Q: The target is a DUF6898 domain-containing protein from Alphaproteobacteria.

Target sequence: MSMQSKNITLNEVLIEFRTIGKVTRVSAIDPITNTEVVTVGDTSRGRKELARVAEQKLRYVLSRNIDKISG

Starting nanobody: QVQLQESGGGLVQAGSSLRLACAATGSTFSISRMGWYRQAPGKQRGMVAIIFSDGSTYYADSVKGRFTISRDNAKNTVYLQMNSLKPEDTATYYCHATVYPRDVDSTLPEKYWGQGTQVTVSS

Computed backbone of the complex, before any changes:
Amino acid sequence: MSMQSKNITLNEVLIEFRTIGKVTRVSAIDPITNTEVVTVGDTSRGRKELARVAEQKLRYVLSRNIDKISG
Amino acid sequence: QVQLQESGGGLVQAGSSLRLACAATGSTFSISRMGWYRQAPGKQRGMVAIIFSDGSTYYADSVKGRFTISRDNAKNTVYLQMNSLKPEDTATYYCHATVYPRDVDSTLPEKYWGQGTQVTVSS
């Protein structure tokens, strides 16, 4: 049995969820650079899909941000 | 606005322990997570440990089993207990906080850093 967690790690990406009513704020964090993106989605889409979207955005931002260093 | 002040760094011998503290002041009610990062000369700043608002924690592999992050909510202070210190742990340690100024309706997190405290581990 898996336990639900607000903070999951996805390919060295940290995911934090915050739910209010029908929407969920999702933070995807690269702990190495401390780069963070935030997405908001319909809670009914489920944790896995919301995390996938947020991680995808983070990876896009990291690929465009050649700055690399500051956290 | 949040201000972070680290303390507890120093010069110690390998195998020793140190406890770092980071006191947060200002608009601390909205702090979502806090953590410790470290940077050695010539290296990138790297995550050491994070503690989330629900109390869950995350550690870099290099410190698992030796370091423990904890929080005292009454004092708005986060601690890093560092045991079995190694020369490789030598770095400036920075406290970090992520804040959502208006709870869950904010998508623009604010990030705050302390000024750093030096930890030097001699062999």

A: All structures and binding outcomes here are computed predictions, not assay measurements.

Q: Numbering sequentially along each chain, the first variant makes R33F, Y58K, T98I and K111R in the nanobody. Arg33 pairs with target Glu16 and Glu36, Tyr58 rests on target Leu14, Thr98 grazes Glu36, and Lys111 bonds to target Asn34 and Glu36. Beneficial, detrimental or neutral?

A: Detrimental, by prediction, so the starting design remains the incumbent, the best so far. The variant has no reliable placement. Phenylalanine cannot keep Arg33's salt bridges, which may contribute.

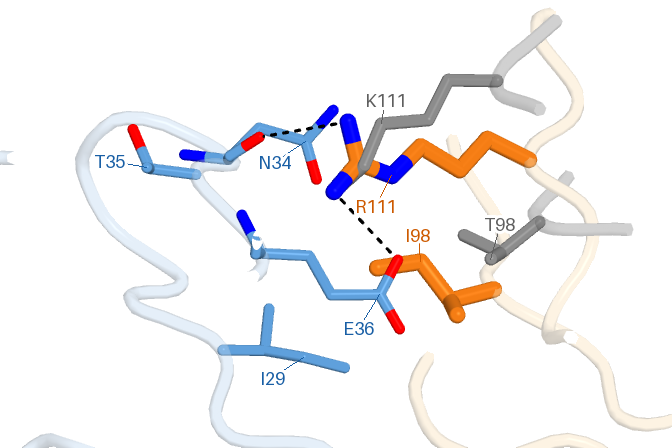
K111R and T98I appear near target Ile29, Asn34 and Glu36, with old side chains gray, new ones orange and target residues blue. In every panel, a dashed line is a polar contact in that particular model; the text counts only contacts that most of the models share.

Q: What happens to binding with R33K, S53E and Y58M? Besides Arg33 and Tyr58, this changes Ser53 in CDR2, which brushes target Arg18.

A: Predicted binding decreases, and the pose is uncertain. Lysine keeps the charge at 33, so arginine's broader hydrogen-bonding group may matter, or the other substitutions may be responsible.

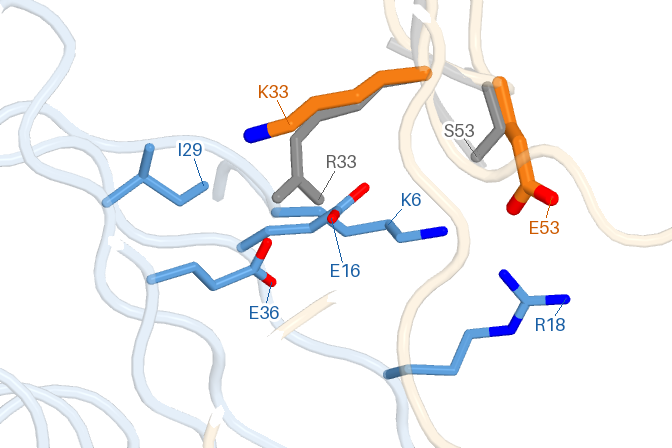
R33K and S53E are shown with target Glu16, Arg18, Ile29 and Glu36.

Q: In CDR2, Phe52 lies against target Glu16, while Asp54 has no lasting partner. What would you expect F52I and D54Y to do to binding?

A: Probably weaken it. No dependable complex is predicted. Isoleucine may cover the target's strand less well than a flat ring.

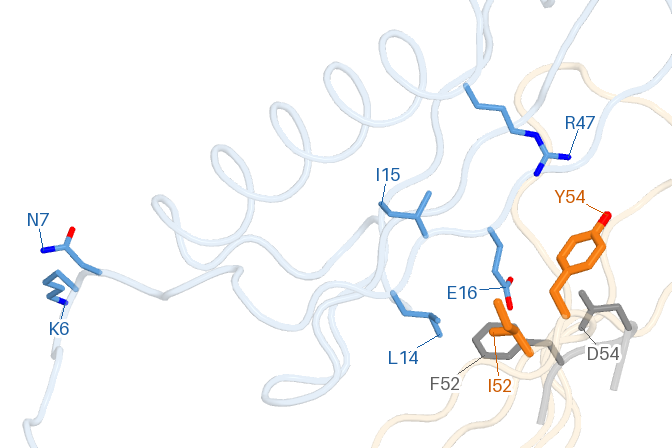
F52I and D54Y are shown with target Leu14, Ile15 and Glu16.

Q: Do R33N, Y58L and D103I help or hurt? Arg33 and Tyr58 change again, along with CDR3's Asp103, which pairs with target Arg18 and bonds through its backbone to target Arg25.

A: They hurt in the prediction, leaving the binding mode unresolved. Neutral side chains at 33 and 103 give up salt bridges, a plausible cost.

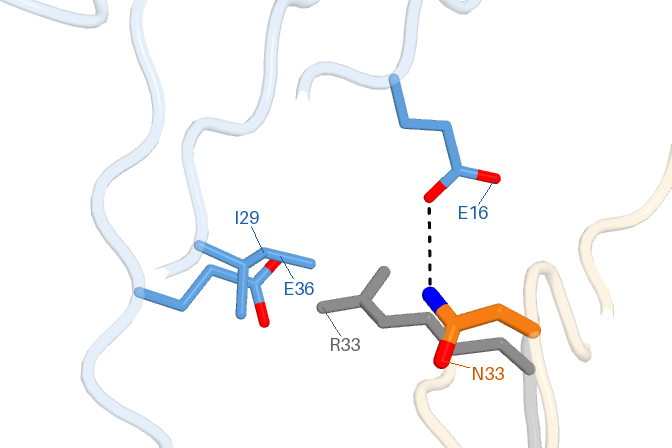
R33N is shown with target Glu16, Ile29 and Glu36.

Q: How would you label S56N with Y58M? Both are in CDR2, where Ser56 stays clear of the target and Tyr58 meets its Leu14.

A: Predicted detrimental, with no trustworthy pose. Only Tyr58 had a contact to lose, so its ring is the likelier loss.

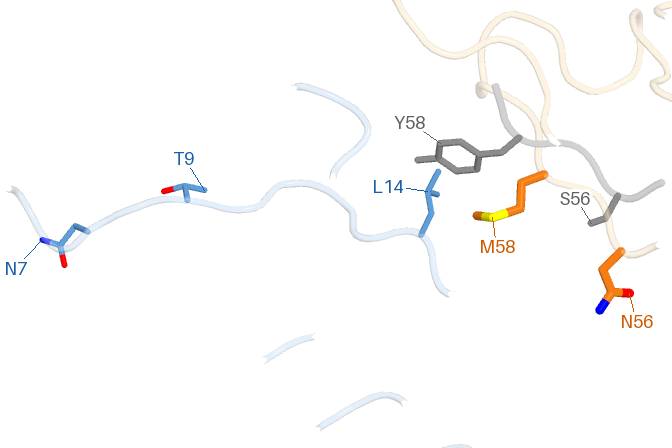
Y58M and S56N are shown with target Asn7, Thr9 and Leu14.

Q: Ser56 has no partner, and CDR3's Ser106 just reaches target Arg25. What happens with S56T and S106I?

A: Predicted binding stays about level, and the incumbent stands. Thr56 remains unengaged. Ile106 meets target Val40, but this hydrophobic contact brings no clear gain.

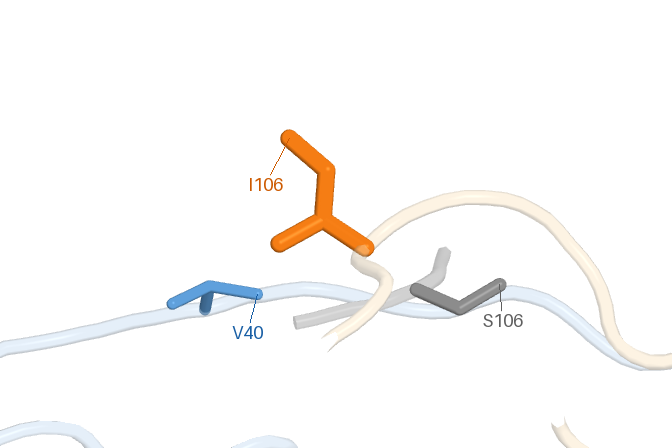
S106I is shown with target Val40.

Q: What would you expect from S56H, D105Y and T107E? Ser56 and CDR3's Asp105 hold nothing, while Thr107 leans on target Val38.

A: Stronger predicted binding, making this the incumbent. Tyr105 covers target Val23 and Val40, Glu107's backbone bonds to target Arg25, and His56 stays free. The nanobody's Arg33 and Tyr100 also settle against target Glu16 and Arg18, respectively. An aromatic ring plausibly suits those valines better than aspartate, though the credit cannot be divided.

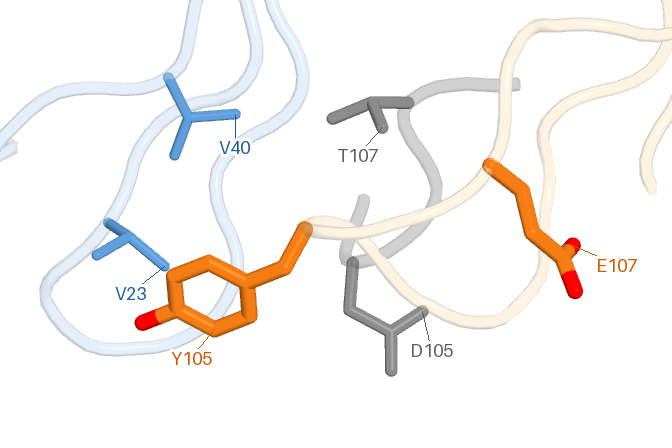
D105Y and T107E are shown with target Val23 and Val40.

Q: Do Y58E, Y100K and P101Y help or hurt? Tyr58 now touches target Glu12, Leu14 and Pro31. In CDR3, Tyr100 meets target Glu16 and Arg18, and Pro101 meets target Arg25.

A: They hurt badly in the prediction, and no pose is credible. Two contacting rings are gone, and the new charges could face like charges: Glu58 near target Glu12, Lys100 near target Arg18.

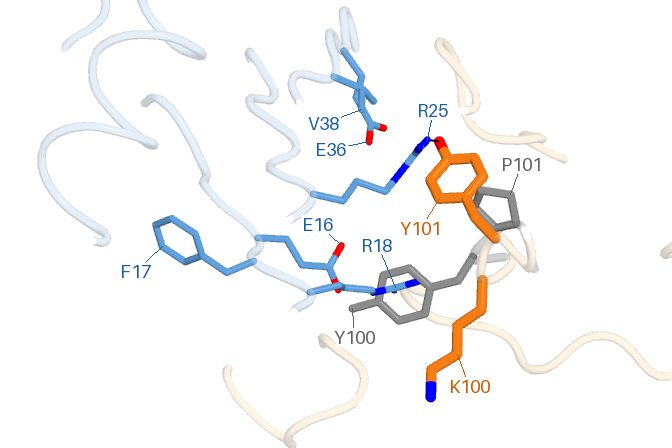
Y100K and P101Y are shown with target Glu16, Arg18, Arg25 and Glu36.

Q: Which label fits R33K, F52V and Y105L? Arg33 bridges the target's Glu16 and Glu36, Phe52 covers its Leu14 and Glu16, and Tyr105 covers its Val23 and Val40.

A: Strongly detrimental, as modelled, without a settled placement. Each replacement is smaller, so similar charge or hydrophobicity may not make up for lost shape.

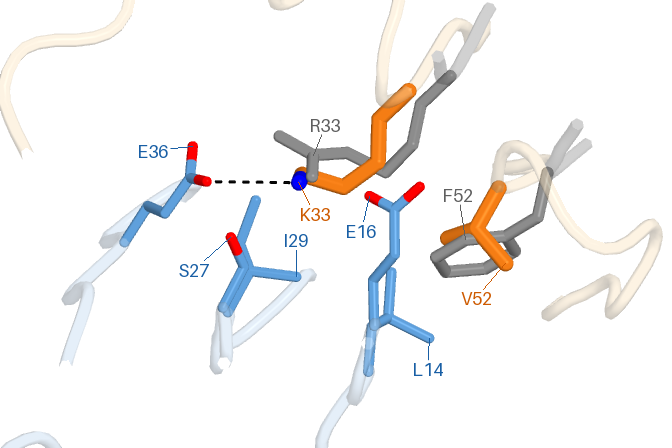
R33K and F52V are shown with target Leu14, Glu16, Ile29 and Glu36.

Q: What happens with R33L, H96L, Y100K and Y105F? Arg33, Tyr100 and Tyr105 hold the contacts just described, and His96 skims target Asn34.

A: Predicted binding falls sharply, and the docking is unreliable. Losing the polar contacts of Arg33 and Tyr100 could explain it, so this says little about Phe105.

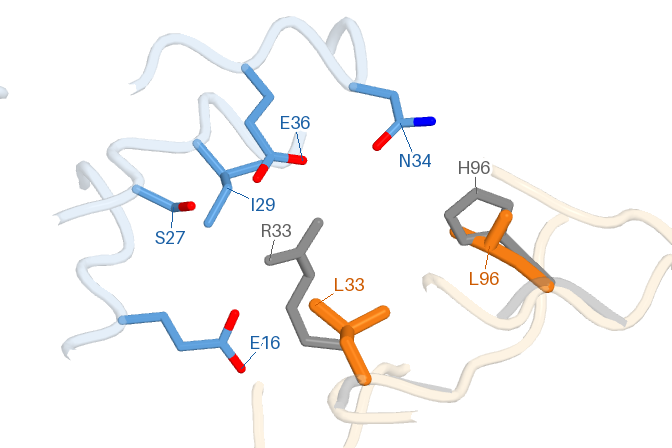
R33L and H96L are shown with target Glu16, Ile29, Asn34 and Glu36.

Q: What would you expect from H56N, V99Q, P109H and E110Y? Only Pro109, in CDR3, has a steady partner, target Glu36.

A: Much stronger predicted binding, and a new incumbent. His109 touches target Glu36 and Val38, while the other replacements stay unengaged. Nanobody Tyr100 trades target Arg18 for Val38, Val104 gains target Val23, and Arg33 trades target Glu16 for Asn34. CDR3 may be seated better, but no single substitution can claim that.

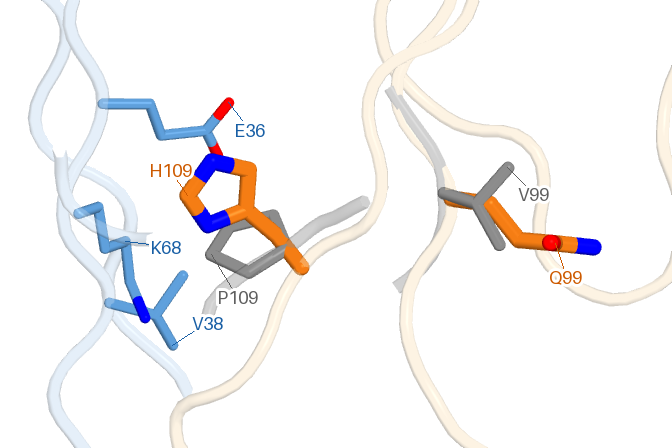
P109H and V99Q are shown with target Glu36, Val38 and Lys68.

Q: Do S32K, Y58H and Y105T help or hurt? CDR1's Ser32 hydrogen-bonds to target Glu16, Tyr58 lies on target Leu14 and Pro31, and Tyr105 on target Val23.

A: They hurt greatly, by prediction. Lys32 pairs with target Glu16 and Glu36 but approaches the positive Arg25. His58 keeps tyrosine's partners and adds target Glu12, while Thr105 only grazes the valines. Nanobody Tyr100 loses target Arg25 and Ser27. Repulsion and poorer CDR3 packing may outweigh the new salt bridges.

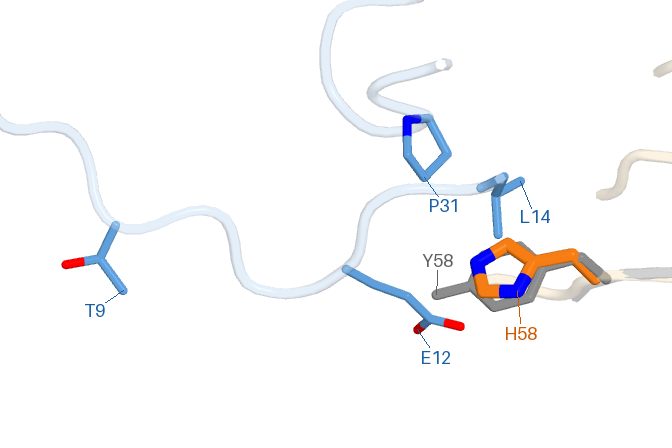
Y58H is shown with target Glu12, Leu14 and Pro31.

Q: How would you label Y58D, T98D, Y105R and S106D? The tyrosines cover those same nonpolar patches, Thr98 brushes target Glu36, and Ser106 brushes target Val38 and Val40.

A: Predicted to be very detrimental, with no convincing complex. Charges beside hydrophobic surfaces, and an aspartate near target Glu36, are all plausible liabilities.

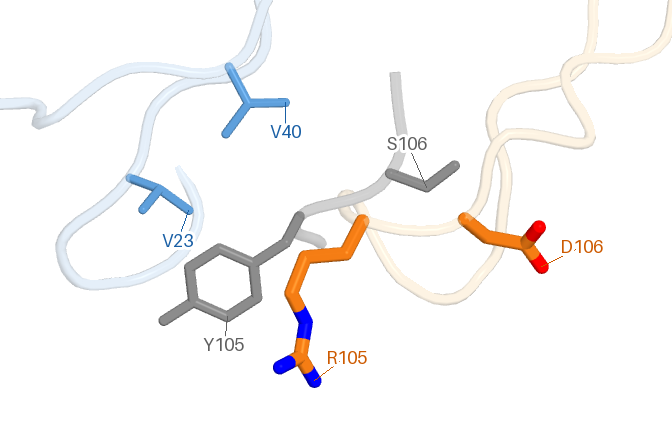
Y105R and S106D are shown with target Val23 and Val40.

Q: What happens with D54L, Y100R and Y105R? Asp54 is free, Tyr105 meets target Val23, and Tyr100 lies across target Arg25, Glu36 and Val38, hydrogen-bonding to Ser27 and Glu36.

A: Predicted binding decreases. Leu54 stays free and Arg105 still reaches Val23. Arg100 pairs with target Glu16 but crowds target Arg18 and Arg25, and nanobody Ser32 loses its bond to Glu16. This patch of mixed charge seems to suit a neutral ring better.

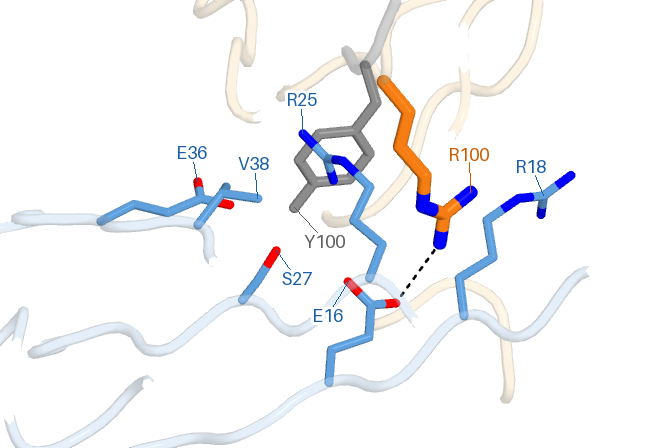
Y100R is shown with target Glu16, Arg18, Arg25, Ser27 and Glu36.

Q: What would you expect from S30N and K111D? Ser30 in CDR1 has no partner, and Lys111 in CDR3 bonds to the backbone of target Asn34.

A: Stronger predicted binding, so both join the incumbent. Asn30 barely reaches target Arg18, Asp111 sits near the like-charged target Glu36, and nanobody Arg33 loses its bond to Asn34. These contacts do not explain the gain.

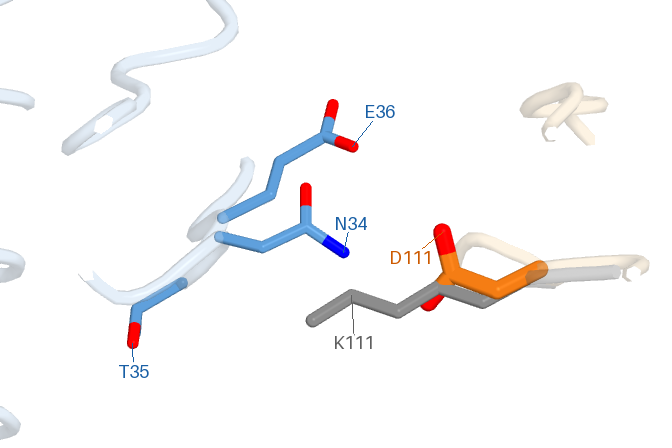
K111D is shown with target Asn34, Thr35 and Glu36.

Q: Do Y105S, E107T and H109Y help or hurt? Tyr105 touches target Val23, and His109 target Glu36 and Val38. Glu107 now lies along target Val38, Thr39 and Val40, bonding to Val40's backbone and pairing with Lys57 on the target's helix.

A: They hurt considerably in the prediction. Ser105 only skims Val40, and Thr107 keeps just Val38. Tyr109 adds a bond to Glu36's backbone, but nanobody Tyr100 loses Glu36 and Ser32 loses target Glu16. The shorter side chains probably loosen CDR3's hold.

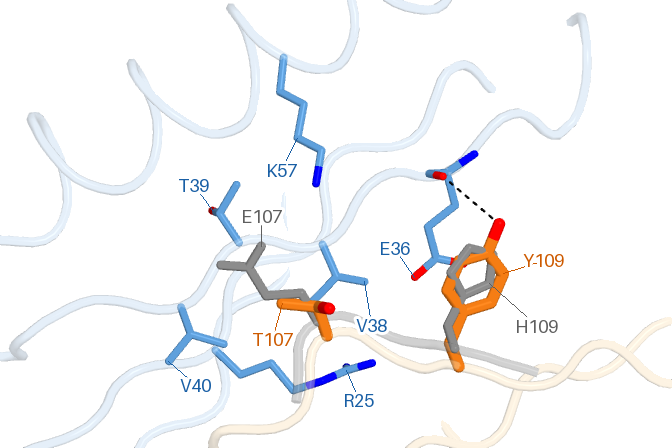
E107T and H109Y are shown with target Glu36, Val38, Val40 and Lys57.

Q: Which label fits R33W, F52K and E107Y? Arg33 contacts target Ile29 and Glu36, Phe52 spans target Leu14, Glu16 and Ile29, and Glu107 pairs with target Lys57.

A: Highly detrimental, as computed, with the pose in doubt. Neither new ring can form a salt bridge, and lysine likely suits Phe52's largely nonpolar site poorly.

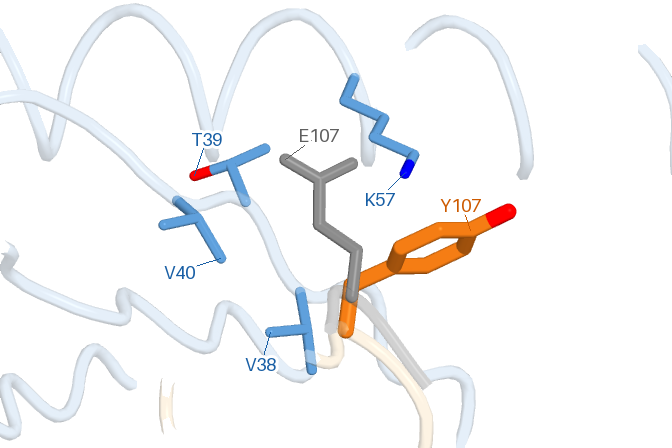
E107Y is shown with target Val38, Thr39, Val40 and Lys57.

Q: What happens with I50M and V104D? CDR2's Ile50 lightly touches target Leu14 and Pro31, and CDR3's Val104 sits against target Ile20 and Val23.

A: Predicted binding hardly changes, so the incumbent stays. Met50 fits more closely against both partners, while Asp104 keeps only Ile20. Nanobody Tyr100 loses its packing against target Glu36, and Asp54 nears the like-charged target Glu16. Gains and losses may cancel.

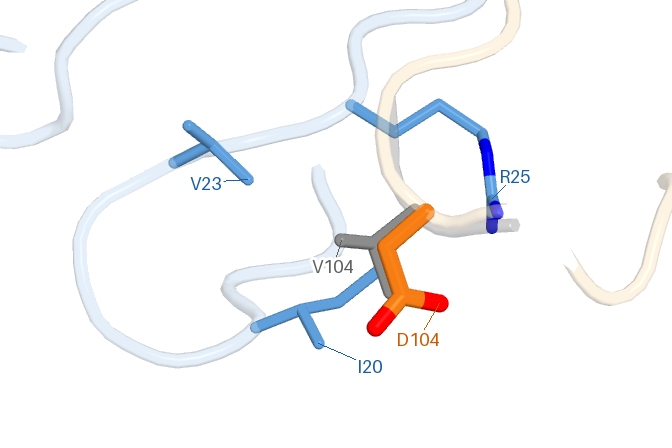
V104D is shown with target Ile20, Val23 and Arg25.

Q: What would you expect from N30Q, S32Y, T98Y and E107L? Asn30 grazes target Arg18, Ser32 bonds to target Glu16, Thr98 grazes target Glu36, and Glu107 holds target Val40 and Lys57.

A: Much weaker predicted binding, with no reliable arrangement. Tyrosines may crowd the sites of small residues, and leucine cannot supply glutamate's polar contacts.

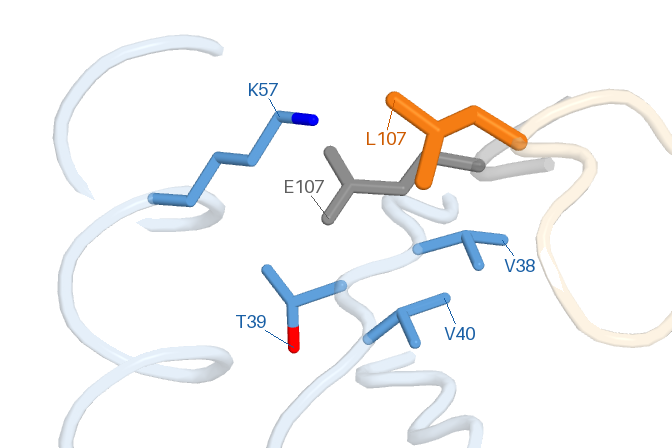
E107L is shown with target Val38, Thr39, Val40 and Lys57.

Q: Which design is best overall?

A: The incumbent carrying S30N, S56N, V99Q, D105Y, T107E, P109H, E110Y and K111D. It has a confidently modelled interface and far stronger predicted binding than the start.

Final nanobody: QVQLQESGGGLVQAGSSLRLACAATGSTFNISRMGWYRQAPGKQRGMVAIIFSDGNTYYADSVKGRFTISRDNAKNTVYLQMNSLKPEDTATYYCHATQYPRDVYSELHYDYWGQGTQVTVSS

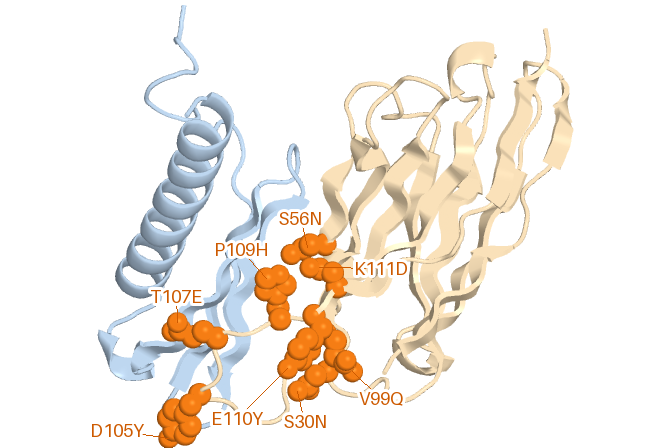
The final complex shows the target in pale blue, the nanobody in pale orange and its changed side chains as orange spheres.

Q: What does this target want from a binder?

A: The predictions favor broad coverage of its strands, with a few well-placed polar partners. In CDR1, they favor a small Ser32 bonding to target Glu16 and Arg33 pairing with target Glu36. In CDR2, they favor aromatic Phe52 and Tyr58 over the target's Leu14, Ile29 and Pro31. Framework Tyr37 and Met47, never varied, meet target Asn34 and Pro31.

In CDR3, they favor a neutral Tyr100 among the target's Arg25, Ser27 and Glu36, a bulky Tyr105 on its Val23, a long, acidic Glu107 reaching its Val40 backbone and Lys57, and His109 against its Glu36 and Val38. Position 56 seems tolerant, and Asp111's role is unexplained.

They disfavor replacing Arg33, even with lysine, removing the contacting aromatic rings, and putting positive charge near target Arg18 and Arg25. Extra salt bridges do not guarantee stronger predicted binding. Every variant combines substitutions, so each preference for a single position remains an inference.